# Exploring the interface of a minibinder

The target was a DUF4345 domain-containing protein.

Target sequence: MAESDSSRRGLQRTLAMLAVIPMASAIGEIVRGPQGVPGGSPDVAPTVDSSLRYANVFKFAVAAAMWPQLGRVEQSPVVTFALSTIFVGGLARLRSWRQRGRPHPITVAAIALETFGVAGLLAWQKSLASSSTPPQT

Starting binder sequence: SSPMERVAAFILSEEFLSPGLDALLDLEKLAKEDARENAGSKKTVDANAAILDEVEDNQIFARGMLVNARIQAAQQ

Here is the predicted structure of the unmutated complex.
Amino acid sequence: MAESDSSRRGLQRTLAMLAVIPMASAIGEIVRGPQGVPGGSPDVAPTVDSSLRYANVFKFAVAAAMWPQLGRVEQSPVVTFALSTIFVGGLARLRSWRQRGRPHPITVAAIALETFGVAGLLAWQKSLASSSTPPQT
Amino acid sequence: SSPMERVAAFILSEEFLSPGLDALLDLEKLAKEDARENAGSKKTVDANAAILDEVEDNQIFARGMLVNARIQAAQQ
């Protein structure tokens, strides 16, 4: 019981801190465009630039949507969907790695976090949900 | 529910995700055409390809969320 409460607060802080990464990345890519992407170049077609900035609105929105739900982190379907979506995004980057070779080192770190890190966070969330015992009366 | 919970629910809803994803896919289609027309050098081709890869990462994110939103709506 007390250990579950401490673990819940640990997950809440971890998710709050980690949500900063995709939000900051999204803002950087929206404001700076292709120059905000690790290893990116401004020498791109105008429509490619616009597509990047618009896509990052979705990245920002998902991360921001998770924050109001952190008070009930193990019970929130919003947190589960956000983490699952980040995991799918990590798999998509692995597909890109297979097709185009090793990406920028910052992107490699992001892939590892988005796959292995997020899988661990999902397991942590489920562990808390499973340990939430129904009232005994 | 709180205003923050309503905003979060809307952002993850089909009402937000469906038109947003449709626009994103249309824009990416145009971006790919524009990249082919802007293929003057290998550097430019590689630059466009790298940014389009990032766009597709974010699109798969949005696609997954739209599918989940539709499944949730159908179950209610």

Every structure and every effect on binding described here came from computation, with nothing measured at the bench.

## 1. A47→K and M65→N

Let's begin with the starting binder as our working design, the best so far. Its A47 grazed target S41, D43 and V44, while its M65 rested on target V62. With both substitutions, predicted affinity was about the same, so neither was kept.

Binder K47 formed a salt bridge with target D43, and binder N65 hydrogen-bonded to the backbone of target F58. But binder T44 lost its hydrogen bond to D43, perhaps offsetting those gains.

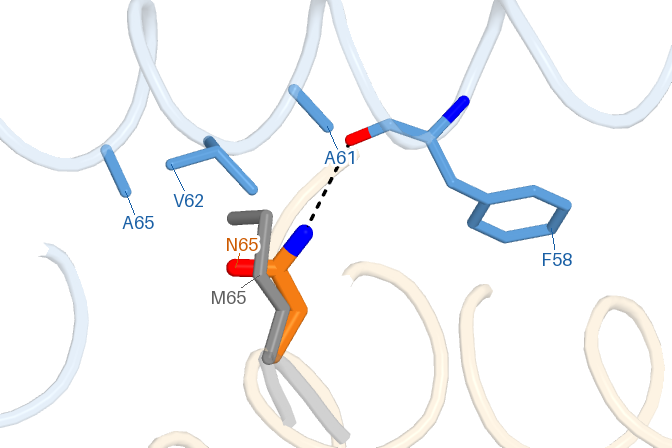
M65→N near target F58 and V62, with the old binder overlaid on the new pose (old side chain gray, new orange, target residues blue). Only one of the repeated predictions is pictured each time, with dashes for its possible hydrogen bonds; the text follows the consensus of the predictions, so the two can differ.

## 2. A31→F and M65→K

Binder A31, in helix 2, sat against target T47 and V48, and binder M65 against target V62. This mutant ranked far worse.

No reliable bound structure emerged. The ring may have been too bulky, or the lysine's charge unwelcome beside valine, but the two effects could not be separated.

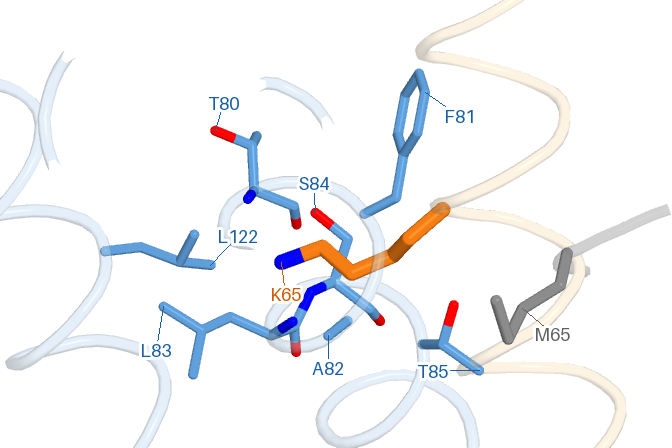
M65→K overlaid on the earlier pose, near target F81, A82 and T85.

## 3. G20→D

What about giving a glycine a side chain? The backbone of binder G20 hydrogen-bonded to target Y54. With aspartate there, predicted binding was weaker.

The mutant's placement was uncertain, but a carboxylate plausibly fitted poorly against this aromatic patch.

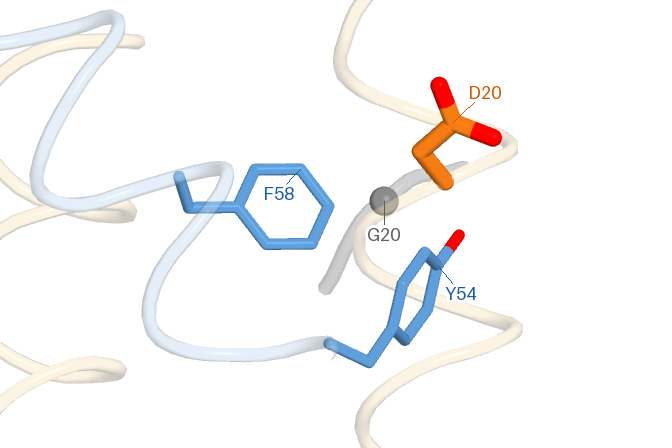
G20→D beside target Y54 and F58.

## 4. L17→K and I51→V

Binder L17 touched target F58, and binder I51 nestled among target P34, V37, V48 and L52. On replacing both, the modelled interface deteriorated.

K17 found no lasting partner, and V51 no longer reached V37. Either loss of hydrophobic packing could have been responsible, and new contacts elsewhere, with target F81, V88 and R100, apparently did not compensate.

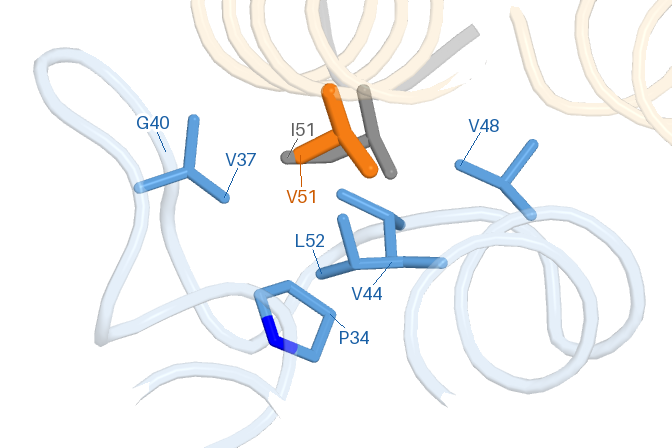
I51→V among target P34, V37, V48 and L52.

## 5. N48→I and V55→F

In binder helix 3, N48 touched target V44 and hydrogen-bonded to the backbone of target A45. Binder V55 met target S51 and L52. Predicted affinity was much lower for this mutant.

Its contacts could not be assigned reliably. Isoleucine's side chain cannot hydrogen-bond and phenylalanine needs more room than valine, so either might have been at fault.

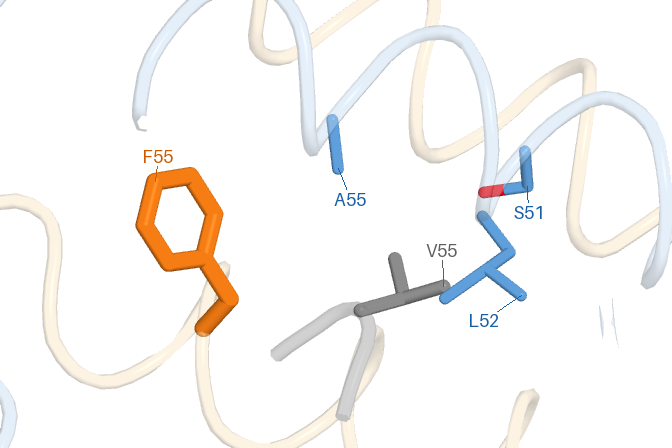
V55→F overlaid on the earlier pose, near target S51, L52 and A55.

## 6. F16→M

Now consider a pair of aromatic rings: binder F16 lay against target F58. Substituting methionine was predicted to be neutral, and the working design stayed unchanged.

M16 made no persistent target contact, suggesting that the ring pairing contributed little in this pose.

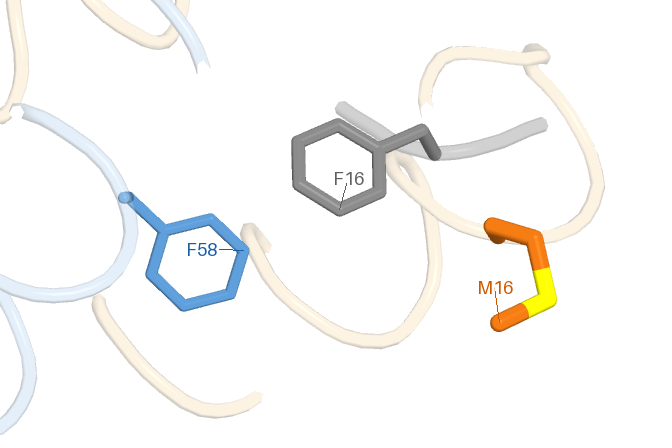
F16→M with target F58.

## 7. Q72→A

Near the binder's C-terminus, Q72 had no regular partner on the target. The alanine mutant ranked about level with the working design and was set aside.

A72 had no partner either, so there was probably little to gain or lose.

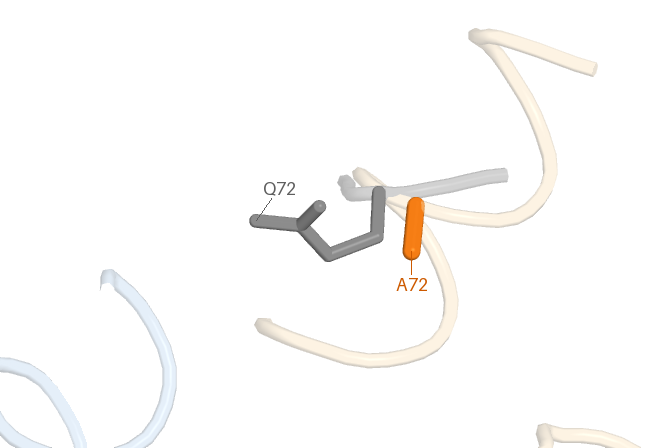
Q72→A, with the old binder overlaid on the new pose and no target residue near enough to draw.

## 8. F16→L

Back to binder F16, which touched target F58, this time with leucine in its place. Predicted binding was essentially unchanged, and phenylalanine stayed.

Like methionine, leucine did not hold on to F58. The salt bridge from binder E54 to target K59 also disappeared, hinting that neither interaction was decisive.

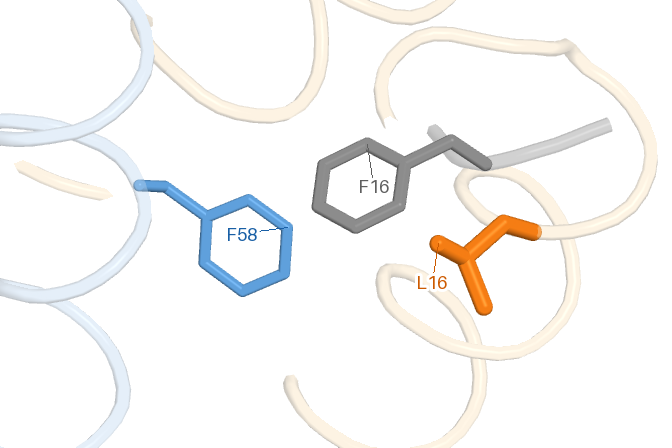
F16→L with target F58.

## 9. D53→E and G64→A

Binder D53 formed a salt bridge with target R100, whereas binder G64 had no consistent contact. Together, the substitutions were predicted to be neutral and were not retained.

The binder shifted. Its E53 lost the bridge and only brushed target R93 and S96, while its A64 reached target F81 and T85. New packing may have balanced the lost interactions.

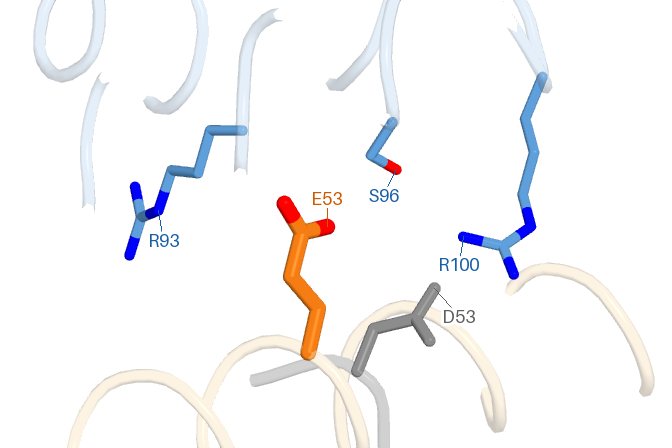
D53→E near target R93, S96 and R100.

## 10. N48→V and F61→H

Recall that binder N48 touched target V44 and hydrogen-bonded to the target's A45 backbone. Binder F61 leaned on target V62 and I86. Here the modelled interface deteriorated sharply.

There was no dependable pose to inspect. Losing the N48 amide would fit both this result and mutant 5, but so would damage from the accompanying substitutions, here a polar histidine facing hydrophobic residues.

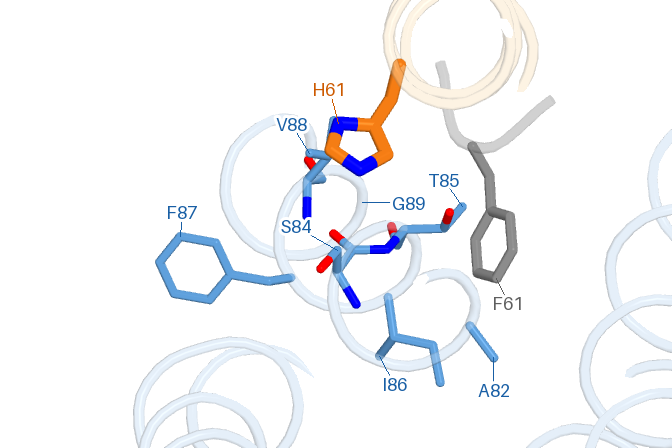
F61→H overlaid on the earlier pose, near target A82, T85 and I86.

## 11. A31→Q

This time binder A31, tucked against target T47 and V48, changed alone. Glutamine was predicted to be strongly deleterious.

The bound arrangement was unresolved. Still, both mutants that enlarged this alanine fared badly, which suggested a space suited to a small side chain.

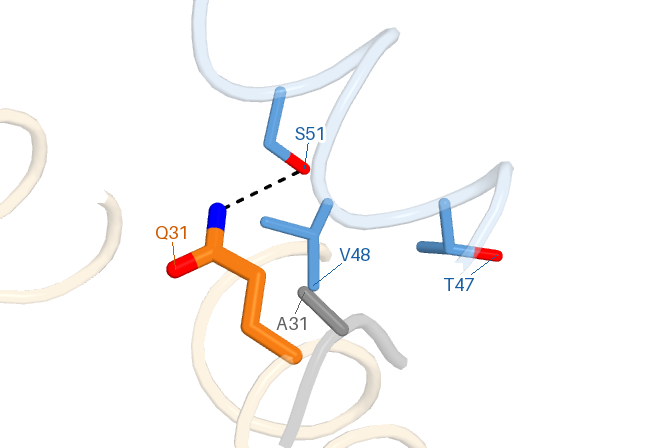
A31→Q beside target T47, V48 and S51.

## 12. I51→P

Next, proline replaced binder I51, the helix 3 residue contacting target P34, V37, V48 and L52. Predicted binding was far weaker.

No trustworthy complex was obtained. Proline lacks the backbone NH that a helix uses for hydrogen bonding, so it probably disturbed the helix as well as the packing.

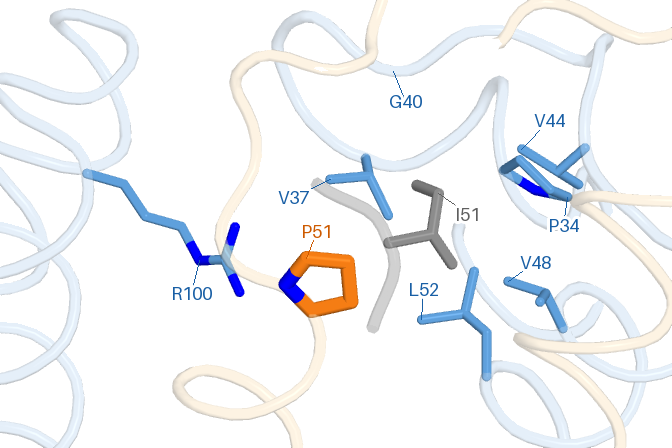
I51→P overlaid on the earlier pose, among target P34, V37, V48 and L52.

## 13. M4→F

Over in helix 1, binder M4 rested on target P68. Phenylalanine left predicted affinity about where it was, so our working design remained the starting sequence.

F4 touched the same proline, which apparently accepted either hydrophobic partner.

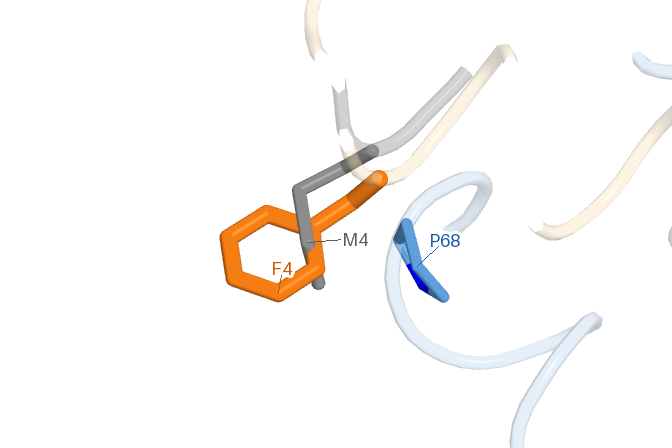
M4→F beside target P68.

## 14. N58→D

Binder N58 lay against target A55. What would come of nearly the same shape with a negative charge? Predicted affinity was much higher, and this mutant became the working design.

D58 formed a salt bridge with target K59, and the pose shifted. Binder I11, F16 and P19 gained contacts with target V62, A61 and F58, respectively, while binder L24 left target Y54, A55 and F58. Charge pairing was the likely driver, though the repacking may have contributed.

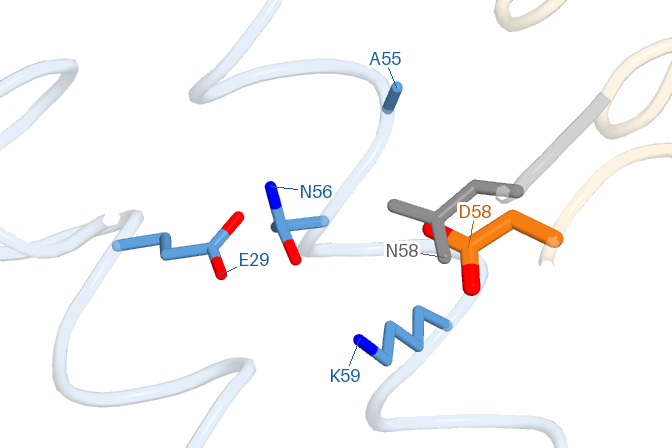
N58→D near target E29, A55, N56 and K59.

## 15. E54→A and D57→K

In the new working design, binder E54 lay near target E29, and binder D57 touched target G89 and R93 close to target E114. Both acids thus faced like charges. Replacing them was predicted to be neutral, and neither substitution was carried forward.

A54 just skimmed target V37. K57 formed a salt bridge with E114 but sat beside the positive R93, possibly trading one repulsion for another.

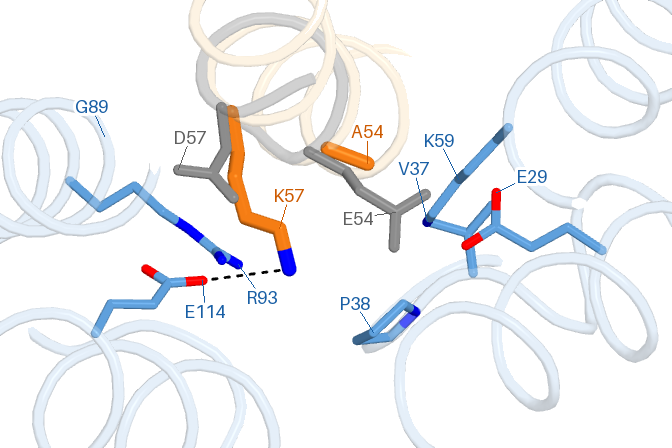
E54→A and D57→K near target E29, V37, R93 and E114.

## 16. L12→Y and D57→H

With N58→D in place, binder L12 touched target A65 and M66, while binder D57 lay against target G89 and R93, near E114. With tyrosine and histidine substituted, the modelled interface improved, and both were kept.

Y12 hydrogen-bonded to the backbone of target V62 and M66 and packed against those residues, A65, Q69 and V78. H57 retained the G89 and R93 contacts and hydrogen-bonded to E114. Binder M65 also gained target V78 and F81. Tyrosine's reach may have helped, as may a largely uncharged histidine between opposite charges, but neither was tested alone.

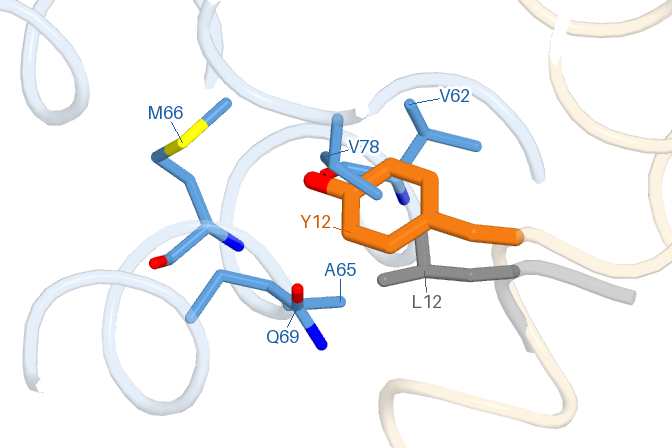
L12→Y among target V62, A65, M66, Q69 and V78.

## What this target wants from a binder

The best design overall carried L12→Y, D57→H and N58→D. It ranked far better than the start, with a confidently predicted interface.

Final binder sequence: SSPMERVAAFIYSEEFLSPGLDALLDLEKLAKEDARENAGSKKTVDANAAILDEVEHDQIFARGMLVNARIQAAQQ

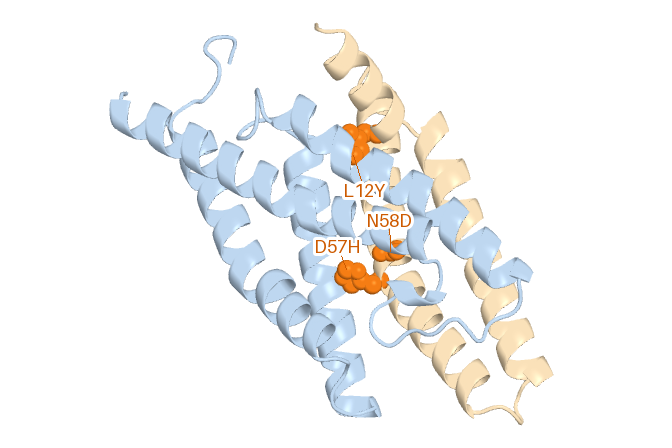
The final complex, with the target pale blue, the binder pale orange and the substituted side chains as orange spheres.

So what should you take away? Most clearly, the predictions favored aspartate at binder position 58, facing target K59. They also favored, as a pair, tyrosine at 12 to combine packing with backbone hydrogen bonds, and histidine at 57 between target R93 and E114.

Hydrophobic side chains carried much of the remaining modelled interface: binder I11 and F16 near target A61 and V62, binder L27 and I51 on target L52, and binder F61 and M65 around target A82.

In the starting design, the predictions disfavored bulk at binder position 31, aspartate at 20 and proline at 51. Mutants replacing binder L17, N48, V55 or F61, or placing lysine at 65, also ranked worse, although each carried a second substitution. Finally, a new salt bridge did not always raise predicted affinity, so look at what a charge sits beside and what it displaces.